User: The target is a MazG-like NTP pyrophosphohydrolase domain protein from Actinomycetes. Where does this 72-residue minibinder sit on it?

Target: MEDTAWDTVGRLVEWLDTESGVSPDLARVLRVLKITEEAGEVAEAIHGVSGSNPRKGNSHTWQDVEKELCDVILTSMVALKTITPDADKVFAERLAHVAERSLSG

Starting binder: EKPFFSKKIKDRYIRMFRRLAKFVSRYVDEEEAEEVEDLADDSIEAAEENDEEGLLEAATKLLLLVVIYLAA

Predicted structure:
């Protein structure tokens, strides 16, 4: 049986819990805050792709943007899995809700 | 007493606080930048001193301010 992405994220959450002995409230805040940091990295990568300073050239590539977007997705999954053991179900239900609202004519 | 973070995780969070402060400071006014930088410094200090209550307080304020300042 192949592990799902959520299975791997679950193991990452367990690892984080093993590496820190902090309260659940603090763990939730830090793991949510990490999402915000990664979103900032996406913005920096986008800015770097544009090459706003012609004397410097481009500081980033679209591959850097891809990497930072993956980090936003992964840290969001970590945060959700930290909050609930049913993260995969919660996300799937939310996705279905958004798709129904947005894609149904 | 014993630290509540491993060295690896502590370094990860200290780096996060610095990056957030640096990022936000580029896009807000001087007073807002100073406030975010002060909260990031408080968070780093609390993490280094194993001050869980102080870290929760500073990091929660930091999360709130970052969301407010960048959403405005």
């Amino acid at each position: 049986m192949e592990d799902t992405a959520w299975d791997t994220v679950g193991r990452l959450v367990e690892w984080l819990d093993t590496e820190s002995g902090v309260s659940p409230d603090l763990a939730r805040v830090l793991r949510v805050l990490k999402i915000t940091e990664e979103a900032g990295e996406v913005a920096e990568a986008i800015h770097g792709v544009s090459g706003s300073n012609p004397r410097k050239g481009n500081s980033h590539t679209w591959q850097d943007v891809e990497k930072e977007l993956c980090d936003v997705i992964l840290t969001s999954m970590v945060a959700l899995k930290t909050i609930t053991p049913d993260a995969d179900k919660v996300f799937a239900e939310r996705l279905a809700h958004v798709a129904e609202r947005s894609l149904s004519g | 007493e014993k630290p509540f973070f491993s060295k690896k995780i502590k370094d990860r969070y200290i780096r996060m606080f610095r990056r957030l402060a640096k990022f936000v400071s580029r896009y807000v006014d001087e007073e807002e930048a100073e406030e975010v930088e002060d909260l990031a410094d408080d968070s780093i200090e609390a993490a280094e001193e194993n001050d869980e209550e102080g870290l929760l307080e500073a990091a929660t304020k930091l999360l709130l301010l970052v969301v407010i300042y960048l959403a405005a």

Reply: It covers two target helices and the loop between them, Ser20 to Ser23. Binder helices 1 and 3 meet a hydrophobic strip including Leu26, Leu30 and Leu33, beside acidic Glu37, Glu41 and Glu44. All structures and outcomes here are computed, with no assay behind them. Each candidate carries binder mutations and is compared with the template, the best design so far.

User: Binder Met16 lies against target Leu33, Lys34 and Glu37. What does M16N do?

Reply: It gives a far poorer predicted binder, with no reliable placement on the target. Short, polar asparagine probably cannot cover the nonpolar surface that methionine reaches.

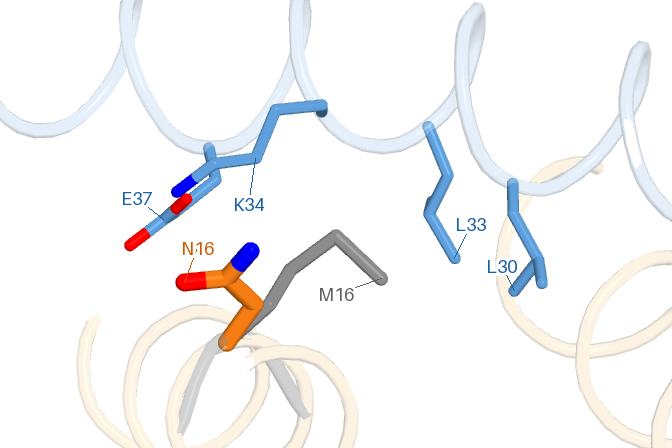
M16N overlaid on the earlier pose, with the old side chain gray, the new orange, and target Leu30, Leu33, Lys34 and Glu37 blue. The close-ups each come from a single predicted structure, whose polar contacts are dashed; the discussion ignores those that don't recur across predictions.

User: And F5G with R19K? Phe5 touches target Ser20, Val22 and Leu30, while Arg19 forms salt bridges with Glu37 and Glu41.

Reply: This candidate is a poorer predicted binder, and its pose is uncertain. Losing the ring or shortening the basic side chain could be responsible.

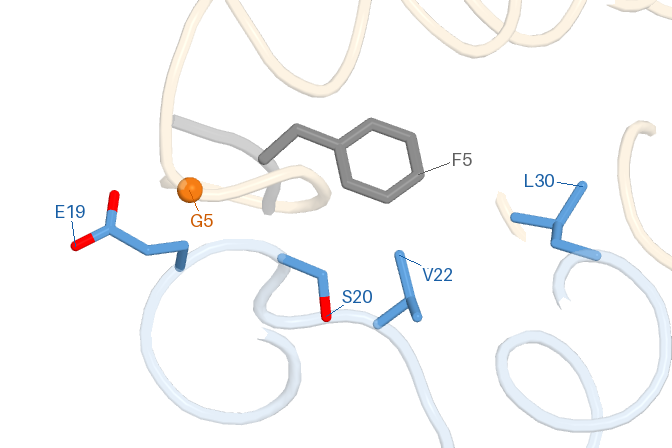
F5G beside target Ser20, Val22 and Leu30.

User: What about F23E and A59D? Phe23 covers target Gly40, Ala43 and Glu44, and Ala59 grazes Val29, Leu30 and Leu33.

Reply: The pair makes a far poorer predicted binder that finds no settled position. Acids near target Glu44 and the hydrophobic strip plausibly bring repulsion and buried charge, though their effects cannot be separated.

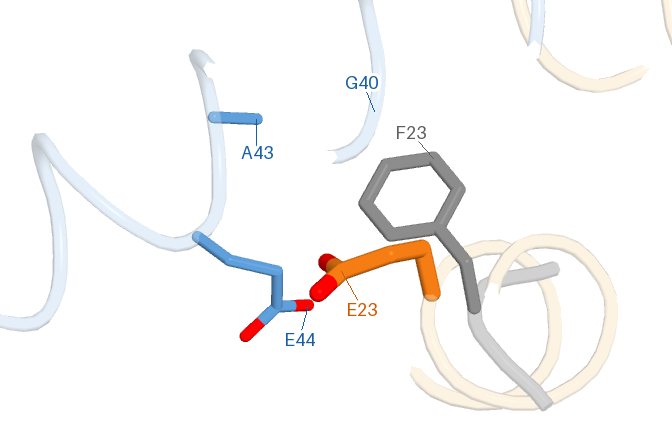
F23E overlaid on the earlier pose, near target Gly40, Ala43 and Glu44.

User: Tyr13 contacts target Leu30, and Leu20 contacts target Leu33, Thr36 and Glu37. How do Y13W and L20V fare?

Reply: They yield a better predicted binder, which becomes the template. Trp13 adds target Val22, while Val20 lets go of Leu33. Binder Phe23 gains target Thr36 and binder Leu62 gains Leu33, although binder Phe4 leaves the target loop. A smaller residue 20 may let the helices settle closer, but neither mutation can be credited alone.

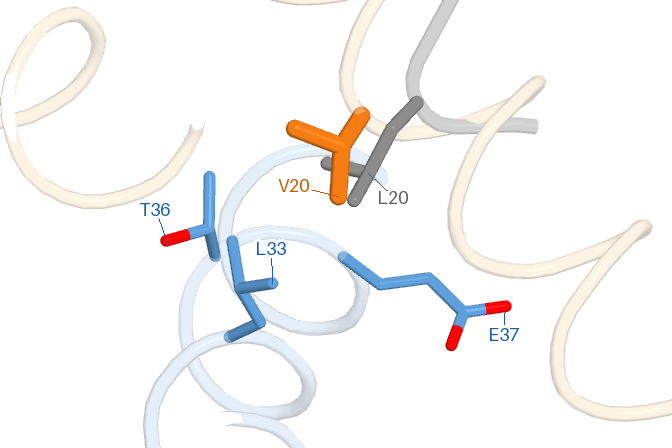
L20V facing target Leu33, Thr36 and Glu37.

User: What happens with F17I and R19Y? Phe17 rests on target Leu30 and Leu33, and Arg19 pairs with Glu37 and Glu41.

Reply: The result is a far poorer predicted binder, without a dependable pose. Tyrosine cannot form salt bridges and isoleucine offers less surface than phenylalanine, so either may contribute.

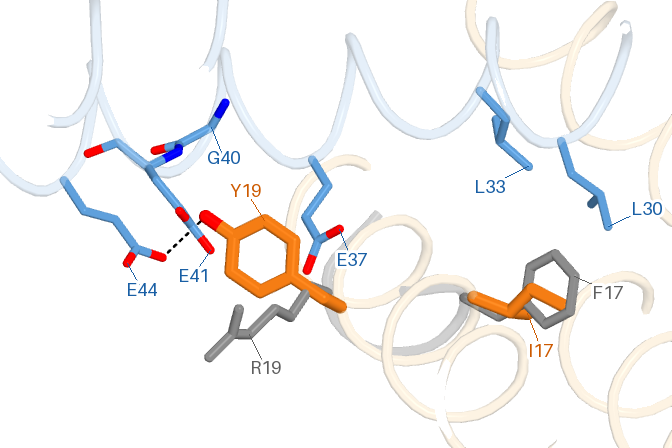
F17I and R19Y with target Leu30, Leu33, Glu37 and Glu41.

User: Binder Leu55 touches target Leu26. What about L55E?

Reply: That is a poorer predicted binder. Glu55 still reaches Leu26, but binder Phe5 and Trp13 lose target Val22. A carboxylate is probably costly beside this hydrophobic patch.

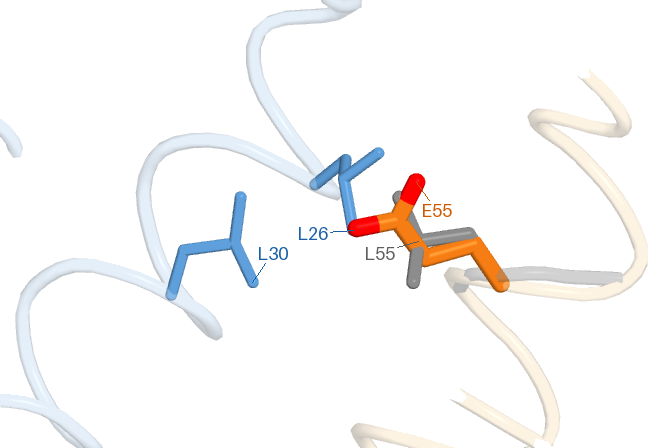
L55E near target Leu26 and Leu30.

User: And V20I, where valine meets target Thr36 and Glu37?

Reply: Isoleucine makes a poorer predicted binder. It adds target Leu33, but binder Phe23 loses Thr36. The extra bulk may hold neighbouring side chains away from the target.

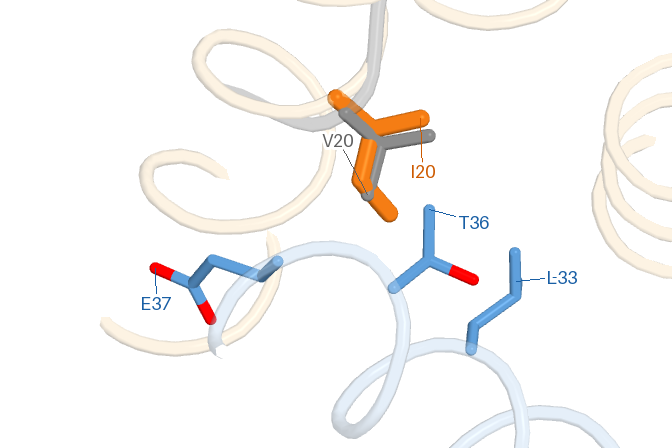
V20I against target Leu33, Thr36 and Glu37.

User: Phe5 now touches target Val22, and Leu56 touches target Asp25 and Leu26. What do F5M and L56Y do?

Reply: Together they give a poorer predicted binder. Both positions keep their partners, and binder Phe4 and Ser6 even gain hydrogen bonds, so the contacts do not explain the decline.

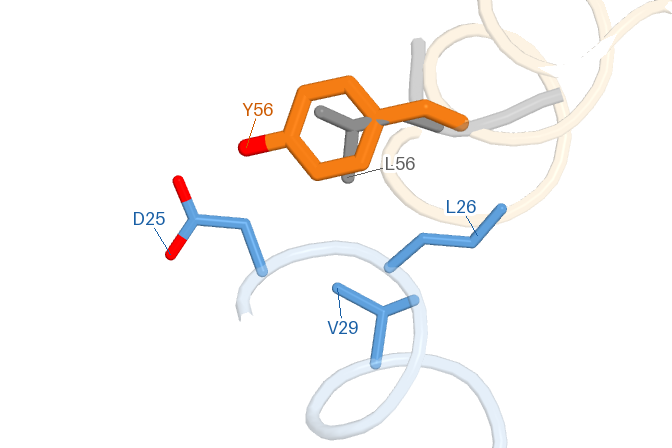
L56Y beside target Asp25, Leu26 and Val29.

User: How about I9H with L56N? Ile9 lies against target Glu19, and Leu56 against Asp25 and Leu26.

Reply: This is a far poorer predicted binder, with no clear docking arrangement. Both mutations make a hydrophobic contact residue polar, which likely undermines packing on either side of the target loop.

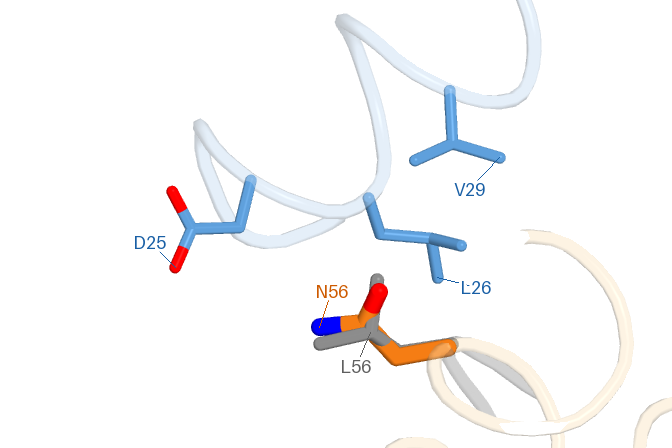
L56N near target Asp25, Leu26 and Val29.

User: Glu52 touches target Val22 and Leu26 and hydrogen-bonds to the backbone and side chain of Ser23. Leu55 also touches Leu26. What of E52K with L55M?

Reply: A far poorer predicted binder results, and its placement is unresolved. Lysine cannot accept hydrogen bonds as glutamate does, a plausible cause, although L55M may share the blame.

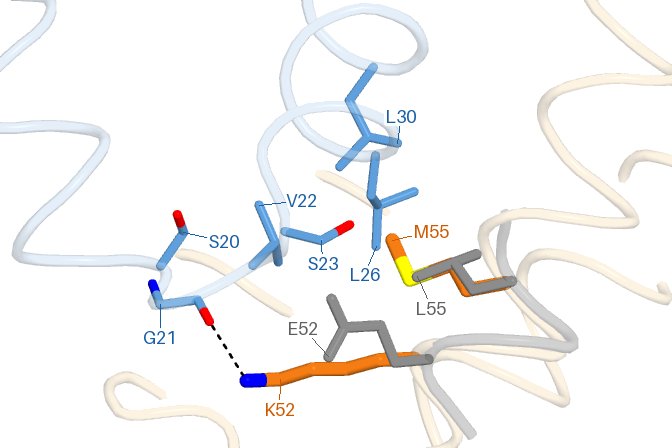
E52K and L55M around target Val22, Ser23 and Leu26.

User: And E52N alone, replacing that same partner of target Ser23?

Reply: It too is a far poorer predicted binder lacking a trustworthy pose. Asparagine is neutral and shorter, so it may fail to reach Ser23.

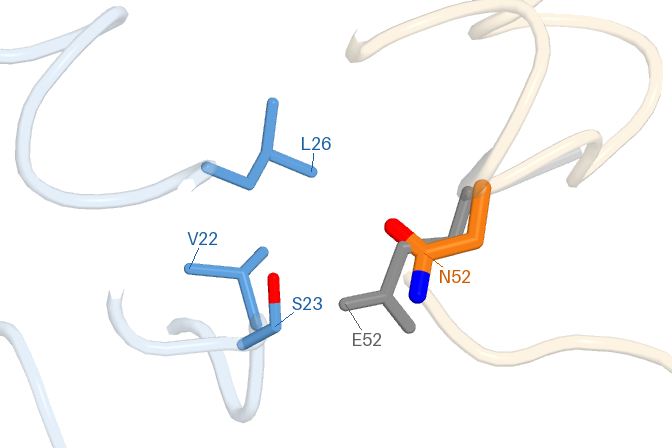
E52N with target Val22, Ser23 and Leu26.

User: What about E52Q at that Ser23 contact?

Reply: Glutamine gives a poorer predicted binder, though the drop is smaller. It keeps target Val22 and Leu26 and bonds to the backbones of Gly21 and Ser23, but loses the Ser23 side-chain bond. This suggests that both glutamate's length and its carboxylate matter.

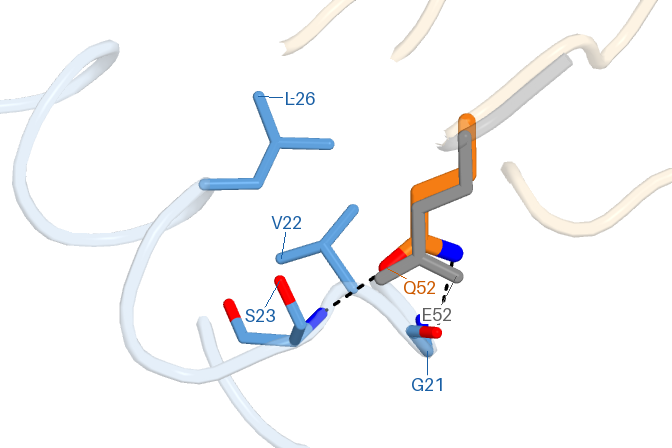
E52Q with target Gly21, Val22, Ser23 and Leu26.

User: Binder Phe4 has no lasting target contact in the template. What does F4L do?

Reply: It produces a far better predicted binder and becomes the template. Leu4 nestles against target Val22 and makes a backbone hydrogen bond with Gly21. Binder Phe5 regains target Leu30, and binder Ser6 bonds to Glu19 again, while Trp13 loses Val22. Leucine seems to fit where the ring does not, letting the two loops align.

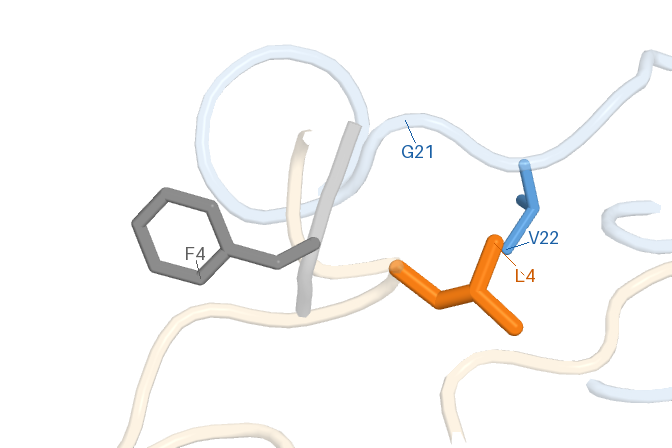
F4L near target Gly21 and Val22, with the old binder overlaid on the new pose.

User: What about R19K with D29T? Arg19 bridges to target Glu37 and Glu41, while binder Asp29 has no consistent partner.

Reply: The candidate is a poorer predicted binder. Lys19 keeps the salt bridges but loses packing against Glu41, and Thr29 stays unengaged. Arginine's broad guanidinium group may suit these acids better, though D29T could also matter.

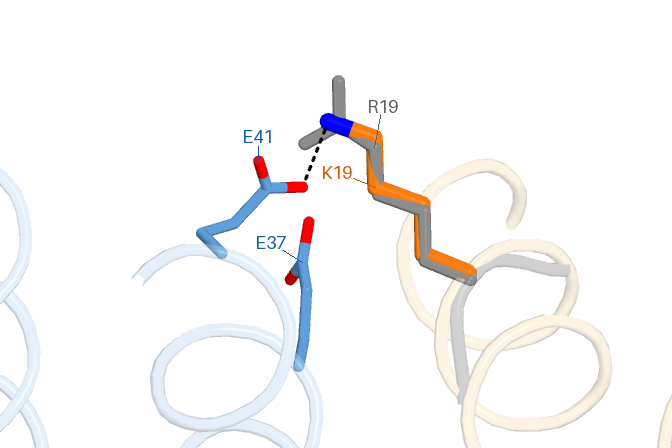
R19K facing target Glu37 and Glu41.

User: Binder Leu63 sits against target Val32 and Leu33. How does L63N fare?

Reply: It makes a poorer predicted binder. Asn63 retains only Leu33, and binder Phe23 loses target Thr36, though Val20 gains Leu33. A small amide is probably a weak match for this nonpolar surface.

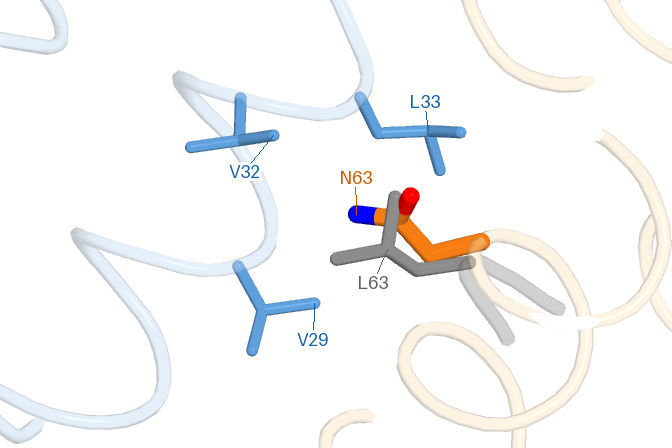
L63N beside target Val29, Val32 and Leu33.

User: And M16Y, where methionine lies among target Leu33, Lys34 and Glu37?

Reply: Tyrosine gives a far poorer predicted binder that cannot be placed reliably. Taken with M16N, this suggests a need for a long, flexible hydrophobic chain, which neither an amide nor a rigid ring supplies.

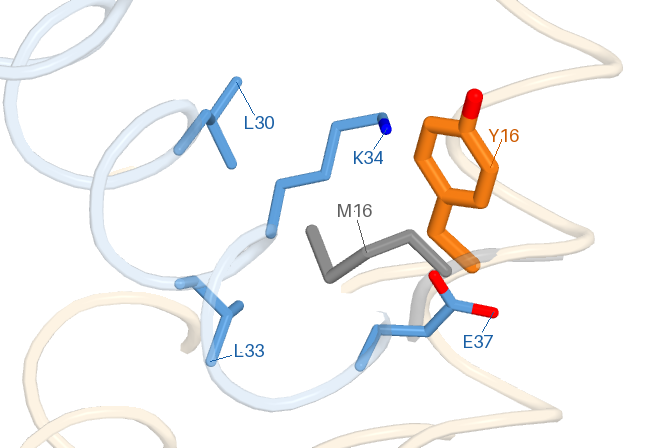
M16Y among target Leu30, Leu33, Lys34 and Glu37.

User: Leu4 holds target Gly21 and Val22, and Phe5 touches Val22 and Leu30. What do L4I and F5R do?

Reply: They make a far poorer predicted binder. Ile4 disengages, and Arg5 shifts to target Ser20, bonding to its backbone. Branching near the backbone at position 4, or charge at position 5, may disrupt the loop pairing.

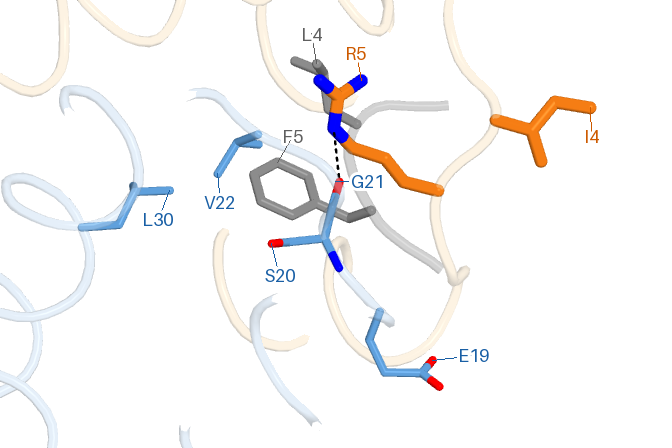
L4I and F5R near target Ser20, Gly21, Val22 and Leu30.

User: How about F5H with I9L? Phe5 meets target Val22 and Leu30, and Ile9 meets Trp15 and Glu19.

Reply: This pair is also a far poorer predicted binder. His5 only brushes target Glu19, Leu9 trades Trp15 for Ser20, and binder Leu4 and Ser6 lose their backbone hydrogen bonds. Either mutation could be unseating the loop.

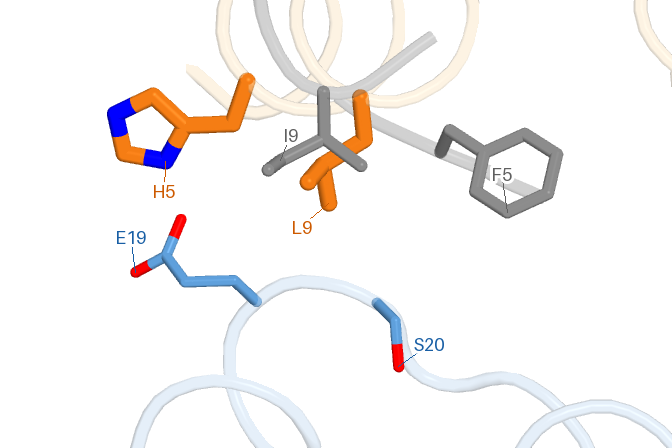
F5H and I9L near target Glu19 and Ser20, with the old binder overlaid on the new pose.

User: Binder Trp13 now lies against target Leu30, Arg31 and Lys34. What does W13N do?

Reply: It gives a better predicted binder and becomes the template. Asn13 merely grazes Leu30, while binder Lys8 gains target Trp15 and binder Arg12 meets Lys34 despite their like charges. Removing the bulky ring may let helix 1 settle, but the contacts do not clearly explain the gain.

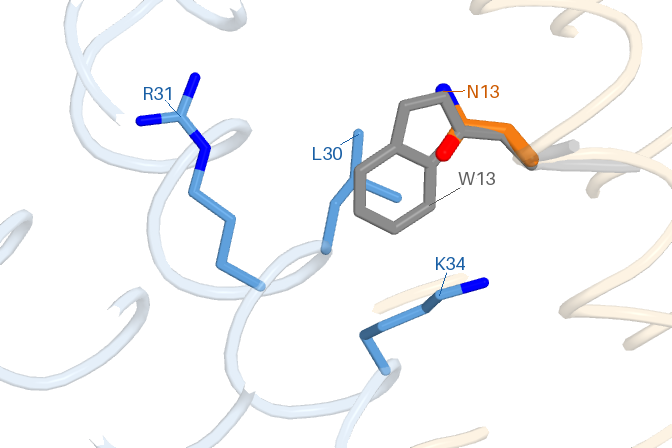
W13N beside target Leu30, Arg31 and Lys34.

User: Which design is best overall?

Reply: The W13N candidate, a far better predicted binder than the start, with a confidently modelled interface. It carries F4L, L20V and Y13N, reached by way of tryptophan.

Final binder: EKPLFSKKIKDRNIRMFRRVAKFVSRYVDEEEAEEVEDLADDSIEAAEENDEEGLLEAATKLLLLVVIYLAA

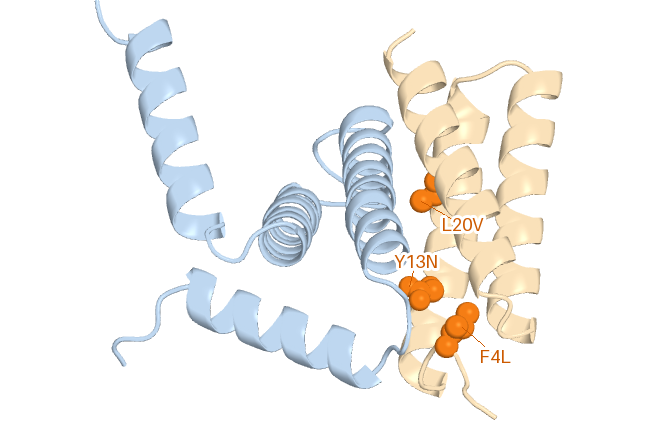
The final complex, with the target pale blue, the binder pale orange, and the side chains from F4L, Y13N and L20V as orange spheres.

User: What does this target want from a binder?

Reply: At the target loop, the predictions favor binder Leu4 and Phe5 against Val22, backbone hydrogen bonds from Leu4 and Ser6 to target Gly21 and Glu19, and a glutamate at binder position 52 for target Ser23. Binder Ile9 covers nearby target Trp15.

Along the hydrophobic strip, they favor the binder's flexible Met16 and nonpolar Phe17, Leu55, Leu56 and Leu63, with compact Val20 and with Phe23 over target Gly40. At the acidic end, binder Arg19 pairs with Glu37 and Glu41, and Arg26 with Glu44. The evidence is most direct at binder positions 4, 13, 16, 20, 52, 55 and 63, where single mutations isolate an effect.

They disfavor polar or charged replacements on the hydrophobic contacts, tyrosine at 16, amides in place of Glu52, and extra bulk at 13 or 20, where touching more of the target does not make a better predicted binder.